Substitutions in a minibinder against an IrrE N-terminal-like domain

The target was an IrrE N-terminal-like domain-containing protein from Gammaproteobacteria.

Target sequence: MEKAINTILNFFDEISLPYQLVHLDDKTFLPGIKIDNGGLLIDTEKLLHPGDLLHEAGHIAINPPADRTELSGDMKYAGHTGAEETAAIAWSYAACKYINLDVTVLFHKEGYKGGSSNMIDAFESGGGFGFPLLQYWQMCEANGTPEGYPKMKVWLRSN

Starting binder sequence: MKFDDDYMELFNYLNEEITKLQKQVKKEAENLSPEEKAELYRKAWLKQAKRQLEAIEKFDKKR

Structure prediction before any mutation:
């Protein structure tokens, strides 16, 4: 667990995704994680699933820079669009592959209402979903090419 | 990660469509040359991308 967290935080440092290590007094939807002002607040003592950091980071990463400072609170309280949610999932998988993190850290058995094995199958064998949005935002090349998804050109959406 | 049932229905649909296309492409690729396989895969990925965007757009119009 601690090694996976450090690997993820080093990745956040590499891509300049804002985060702060804090103590979270209040209950959060995802234990130990909160989005605040376009960055992550992380309580490593309460964090249960390190891979959830990548998914929440994905929500920040796929939003236009102009909208990021308005990202606050538990993202599950807001009505996320299917576009936003599928893109965040695709982003988190690409990150998982980039940092050589075990895919079960991202798609853990406590997630996706027991559907994590189906997620792993789809992404590892079938190319996954959500990548067309990342491609449209010019964050990655077309899938099916040597430089295509899950390889990323940029990690933070520019517009 | 915890999602409402409507999101899980979307993800399940997408995962099923990905799996079906993968199986179809594998079957169609039997006895094809490397060049023919490359073209088959390119067309399949383009078709899959369009289907994903259509499903996502439909989901978002209901919300």
């Amino acid at each position: 667990m601690e090694k996976a967290i450090n690997t993820i935080l080093n990745f956040f440092d590499e891509i300049s995704l804002p985060y702060q290590l804090v103590h979270l007094d209040d209950k959060t939807f995802l234990p130990g994680i909160k989005i605040d002002n376009g960055g992550l607040l992380i309580d490593t003592e309460k964090l249960l699933h390190p891979g959830d950091l990548l998914h929440e980071a994905g929500h920040i990463a796929i939003n236009p820079p102009a909208d990021r400072t308005e990202l606050s609170g538990d993202m599950k309280y807001a009505g996320h669009t299917g576009a936003e949610e599928t893109a965040a999932i695709a982003w988190s998988y690409a990150a998982c592959k980039y940092i050589n993190l075990d895919v079960t850290v991202l798609f853990h058995k406590e997630g996706y209402k027991g559907g994590s094995s189906n997620m792993i199958d789809a992404f590892e064998s079938g190319g996954g979903f959500g990548f067309p949005l990342l491609q449209y935002w010019q964050m990655c090349e077309a899938n099916g090419t040597p430089e295509g998804y899950p390889k990323m050109k940029v990690w933070l959406r520019s517009n | 990660m915890k999602f409402d049932d409507d999101y899980m229905e979307l993800f399940n649909y997408l995962n099923e469509e990905i799996t079906k296309l993968q199986k179809q492409v594998k079957k169609e690729a039997e006895n094809l040359s490397p060049e023919e396989k490359a073209e088959l895969y390119r067309k399949a990925w383009l078709k899959q991308a369009k289907r994903q965007l259509e499903a996502i757009e439909k989901f978002d119009k209901k919300r």

None of these binders was made or assayed, so all structures and binding effects below are computed predictions.

Trial 1 used the starting binder as the parent sequence. Basically, Gln22→Met, Ala49→Leu and Gln52→Asn together pushed predicted binding sharply downward. Leu49 reached further, to target Leu133 and Tyr136, but Met22 lost the hydrogen bond to the target's Ser125 backbone. The shorter Asn52 bonded to the backbone of target Phe129 instead of Gly128 and Gly130, and no longer rested on Pro132. The blame could not be assigned to one substitution.

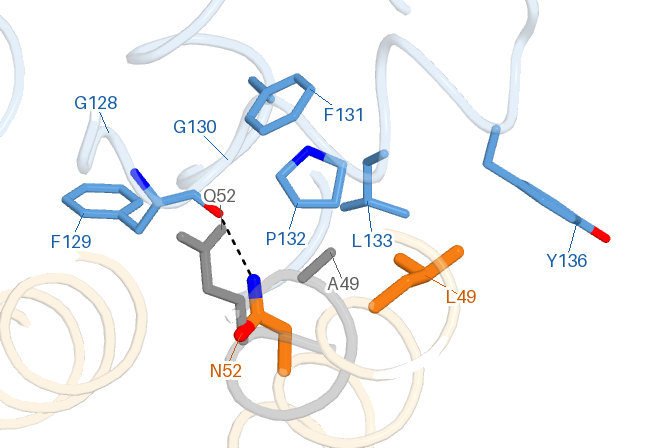
Gln52→Asn and Ala49→Leu, with old side chains gray, new ones orange, and target residues including Phe129, Pro132 and Tyr136 blue. These views use one predicted model apiece and draw its polar contacts as dashes; the text goes by what most predictions agree on, which may be fewer bonds.

Trial 2 logged Thr19→Asn. Predicted affinity for the target was maintained. Neither side chain made a lasting target contact from this spot in the binder's first helix, which probably explained the indifference. The parent sequence kept Thr19.

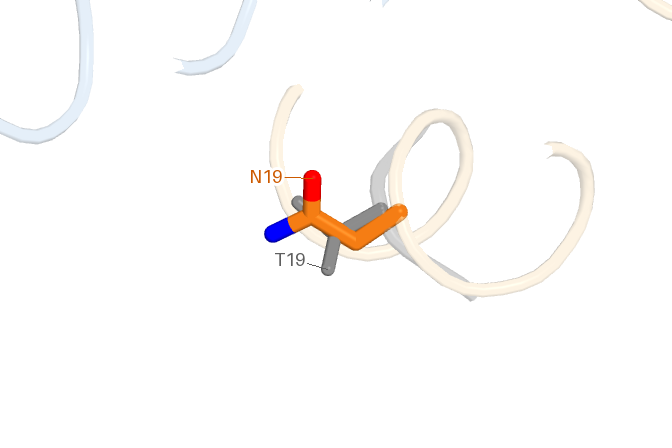
Thr19→Asn, with no target residue near enough to draw.

On the matter of Asp60→Ile, in trial 3, modelled binding suffered badly. From the second helix, Asp60 had touched target Thr81 and hydrogen-bonded to the backbone of Gly82 and Ala83. The variant could not be placed reliably on the target. A carboxylate can accept hydrogen bonds from backbone amides and isoleucine's side chain cannot, so the substitution likely removed an anchor.

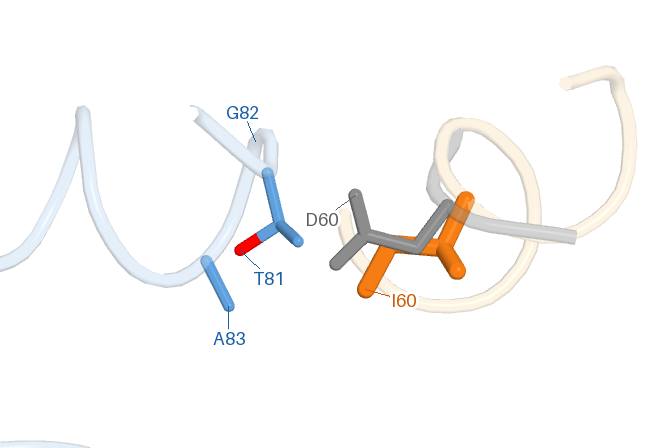
Asp60→Ile beside target Thr81, Gly82 and Ala83.

In trial 4, Phe3→Asp, Tyr7→Ala and Leu10→Gly basically drove expected binding far downward. Phe3 had lain against target His55, Glu85 and Tyr112, Tyr7 had bonded to the target's His80 backbone, and Leu10 had only grazed the surface. No dependable binding arrangement remained. Losing the aromatic rings was a plausible cause, though glycine may also have loosened the helix.

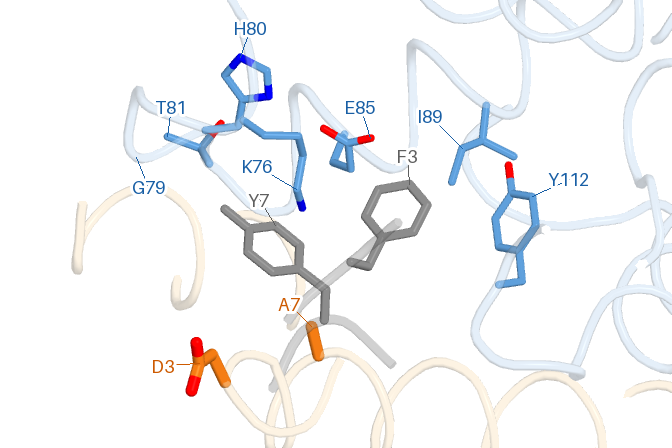
Phe3→Asp and Tyr7→Ala, laid onto the earlier pose, near target His80, Glu85 and Tyr112.

Trial 5 logged Ile56→Val, and computed affinity held about level. Valine, one carbon smaller, stayed against target Gly82 and Ala83 but let go of Thr86. That extra reach appeared dispensable, although with nothing gained the parent sequence retained isoleucine.

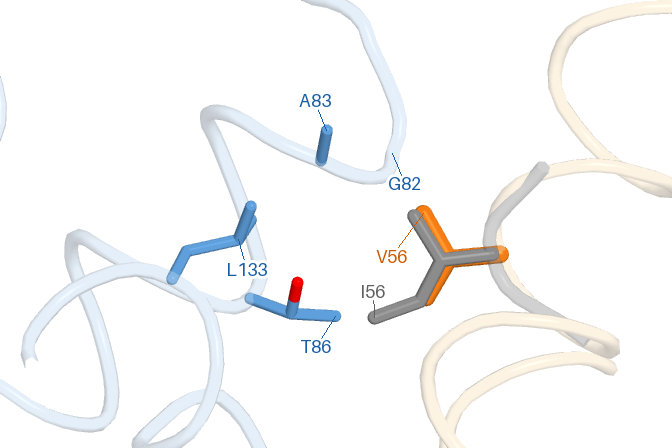
Ile56→Val among target Gly82, Ala83, Thr86 and Leu133.

As for Phe11→Asn, Ala49→Gly and Phe59→Pro in trial 6, predicted binding suffered heavily. The binder adopted a different pose. Phe11 had nestled among target Thr86, Ile89, Tyr112 and Phe129, whereas Asn11 merely brushed Ala83 and Glu84. Gly49 made only faint contact, and Pro59 lost target Gly82. Both lost hydrophobic surface and helix disruption by glycine and proline could have contributed.

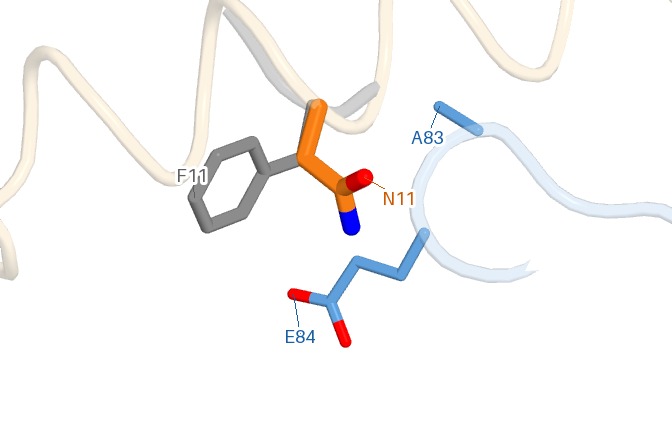
Phe11→Asn near target Ala83 and Glu84, with the old binder laid onto the new pose.

Basically, trial 7's Met1→Pro, Phe3→Tyr and Gln52→Met pushed modelled binding downward. Pro1 kept target His55 and Tyr112 but gave up Leu30 and Asp52, while Tyr3 formed hydrogen bonds to target His55 and Glu85. Met52 lay against target Phe129, Phe131 and Pro132 without glutamine's bonds to the backbone. Those missing bonds were a reasonable suspect, but this trial did not isolate them.

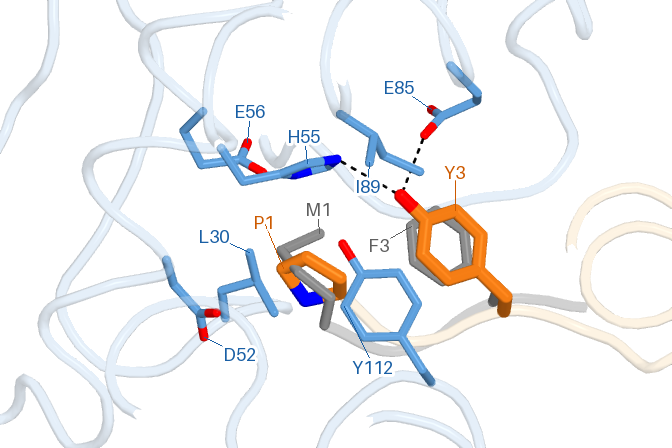
Met1→Pro and Phe3→Tyr with target residues including His55, Glu85 and Tyr112.

Trial 8 logged Gln52→Val alone. Predicted affinity worsened greatly. Valine still touched target Phe129, but lost Pro132 and the hydrogen bonds to the Gly128 and Gly130 backbone, and binder Gln22 also came off target Ser125. Together with the asparagine and methionine variants, this suggested that the target loop needed both glutamine's length and its amide.

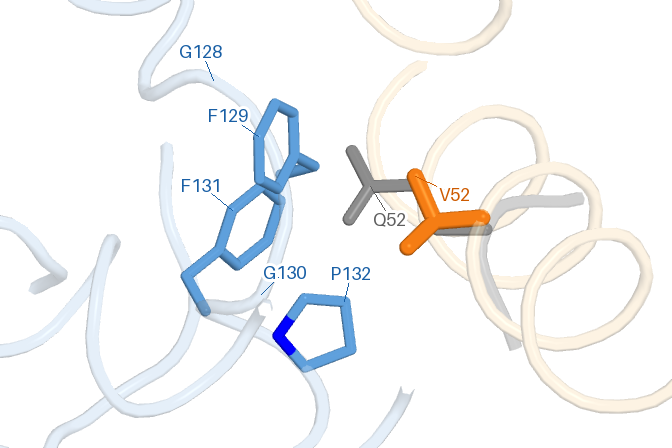
Gln52→Val beside the target stretch from Gly128 to Pro132.

On the matter of Arg42→Asn, in trial 9, computed binding improved. Arginine had found no stable partner on the target, whereas Asn42 hydrogen-bonded to target Gln135 through both backbone and side chain. The compact amide seemed a better match for this polar site, though contacts also rearranged around binder Phe3 and Tyr7. This variant became the parent sequence.

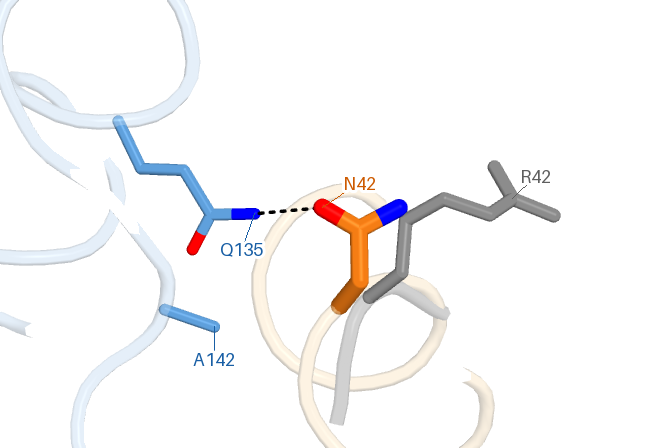
Arg42→Asn near target Gln135 and Ala142, with the old binder laid onto the new pose.

In trial 10, Lys2→Asp left predicted binding basically where it was. Lysine had only skimmed target Phe29, and aspartate instead bonded to the target's Lys113 backbone, while binder Phe11 lost target Met119. The new hydrogen bond brought no net benefit, and Lys2 stayed.

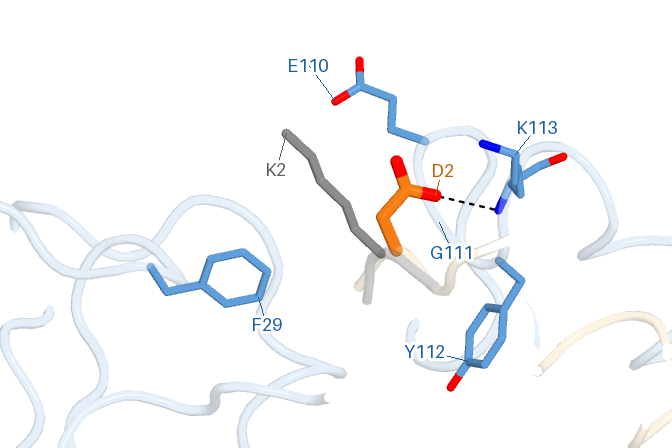
Lys2→Asp with target Phe29 and Glu110 through Lys113.

Trial 11 logged Ile18→Lys, Leu46→Ile and Asp60→Val. Expected affinity fell steeply, and no trustworthy pose emerged. Ile18 had covered target Phe129, Phe131 and Pro132, a hydrophobic patch ill suited to a charge, and Leu46 had met target Gln135 and Tyr136. Valine also removed the Asp60 carboxylate, which, judging by trial 3, might have been damaging enough by itself.

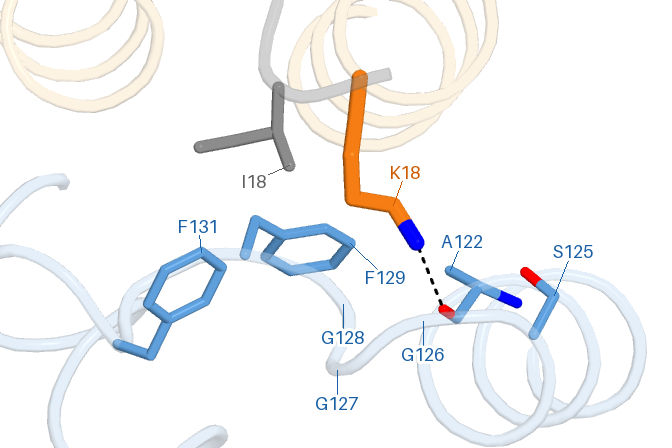
Ile18→Lys near target Ala122, Gly128, Phe129 and Phe131.

With Met8→Pro in trial 12, modelled binding suffered. Methionine had leaned on target Tyr112, while proline made no consistent contact, and binder Met1 lost its hold on that tyrosine too. Proline lacks the amide hydrogen used in helical bonding, so it may have distorted the first helix as well as removing a contact.

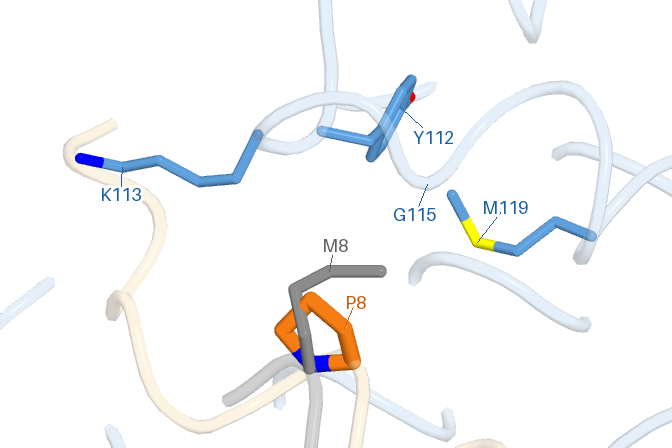
Met8→Pro beside target Tyr112, Lys113, Gly115 and Met119.

Basically, Phe11→Leu in trial 13 sent predicted binding downward. In the parent sequence the ring spanned target Ile89, Met119 and Phe129, but leucine reached only Phe129. Binder Met1 also parted from target His55 and Tyr112. Hydrophobic character alone apparently could not replace the fit of the phenyl ring.

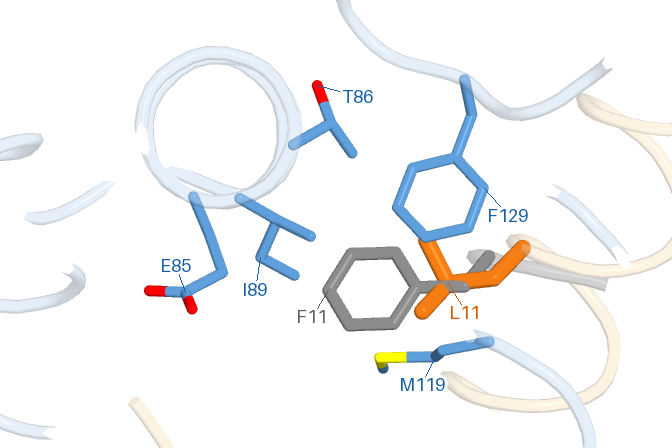
Phe11→Leu among target Glu85, Thr86, Ile89, Met119 and Phe129.

Trial 14 logged Ala49→Tyr, and computed affinity worsened. Alanine had sat against target Pro132 and Tyr136. Tyrosine kept Pro132 but exchanged Tyr136 for Gln135, and the binder shifted on the target. The second helix probably ran too close to the surface here to accommodate a large ring.

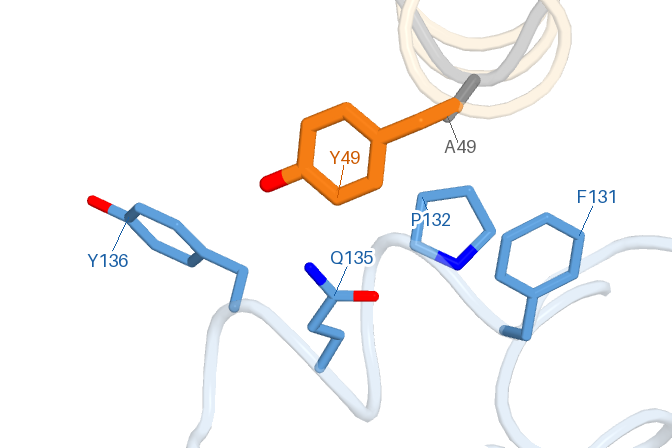
Ala49→Tyr near target Pro132, Gln135 and Tyr136, with the old binder laid onto the new pose.

On the matter of Phe11→Met, in trial 15, predicted binding suffered. Like leucine, methionine held on to target Phe129 while losing Ile89 and Met119. Binder Asn15 picked up a hydrogen bond to the target's Gly128 backbone, but that seemingly did not make up for trading a broad ring for a flexible chain.

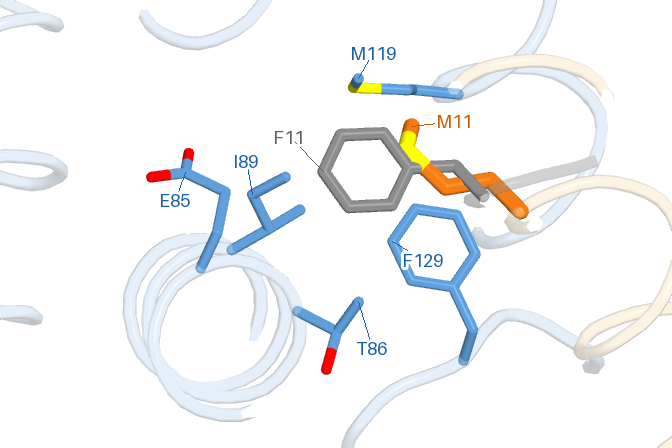
Phe11→Met with target residues including Ile89, Met119 and Phe129.

In trial 16, Phe11→Tyr pushed expected binding downward. Tyrosine preserved the contacts with target Ile89, Met119 and Phe129 and added Thr86, so the local contacts did not explain the result. Burying a hydroxyl may have been costly, or losses elsewhere may have mattered, including the backbone hydrogen bond between binder Met1 and target Tyr112.

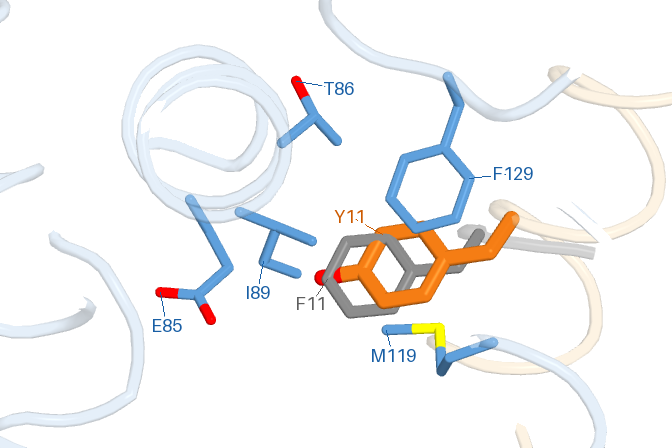
Phe11→Tyr beside target Thr86, Ile89, Met119 and Phe129.

Trial 17 logged Met1→Pro, Gln22→Lys and Pro34→Glu. Predicted affinity improved, and all three were carried forward. Pro1 lost backbone hydrogen bonds to target Asp52 and His108 but kept its contacts with His55 and Tyr112. Lys22 retained the bond to the target's Gly126 backbone, traded one to Asn143 for one to the Gly128 backbone, and lay along Phe131. Lysine plausibly suited this loop by offering an amine to the carbonyls and a hydrocarbon stem to the ring. Glu34, like the proline before it, had no lasting target contact. No substitution could be credited individually.

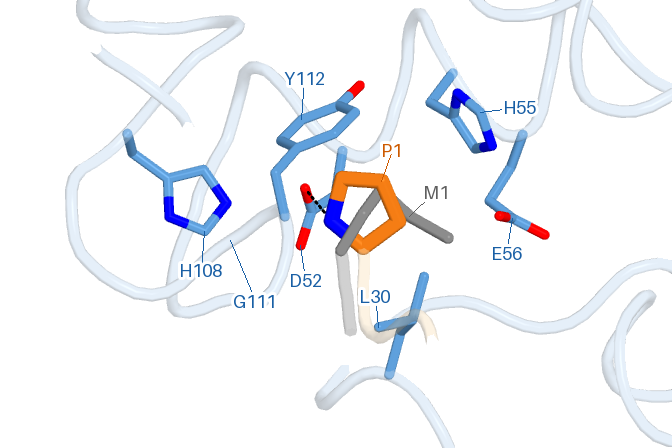
Met1→Pro near target Asp52, His55, His108 and Tyr112.

The best design overall carried Met1→Pro, Gln22→Lys, Pro34→Glu and Arg42→Asn, and was predicted to bind better than the starting binder.

Final sequence: PKFDDDYMELFNYLNEEITKLKKQVKKEAENLSEEEKAELYNKAWLKQAKRQLEAIEKFDKKR

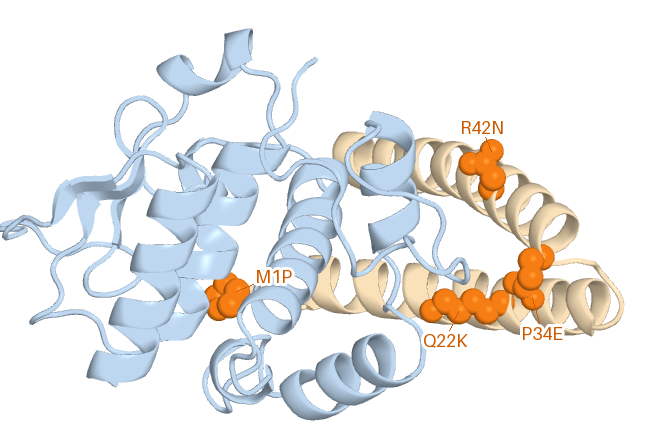
The whole final complex, with the target pale blue, the binder pale orange, and side chains that differ from the start as orange spheres.

The predictions favored a closely fitted hydrophobic center surrounded by hydrogen bonds, many to the target's backbone. At the center, binder position 11 did best as phenylalanine against target Ile89, Met119 and Phe129, ahead of leucine, methionine and tyrosine. Position 49 favored a small alanine against target Pro132, while position 56 accepted isoleucine or valine. The clearest polar preferences were Gln52 at the loop around target Phe129, Asp60 at the target's Gly82 backbone, and Asn42 at target Gln135. Aromatic residues at binder positions 3 and 7, isoleucine at 18 and lysine at 22 also formed part of the favored interface, though their support came only from combined substitutions. The predictions weighed against hydrophobic replacements for Gln52 or Asp60, bulk at position 49, and proline at position 8 in the first helix.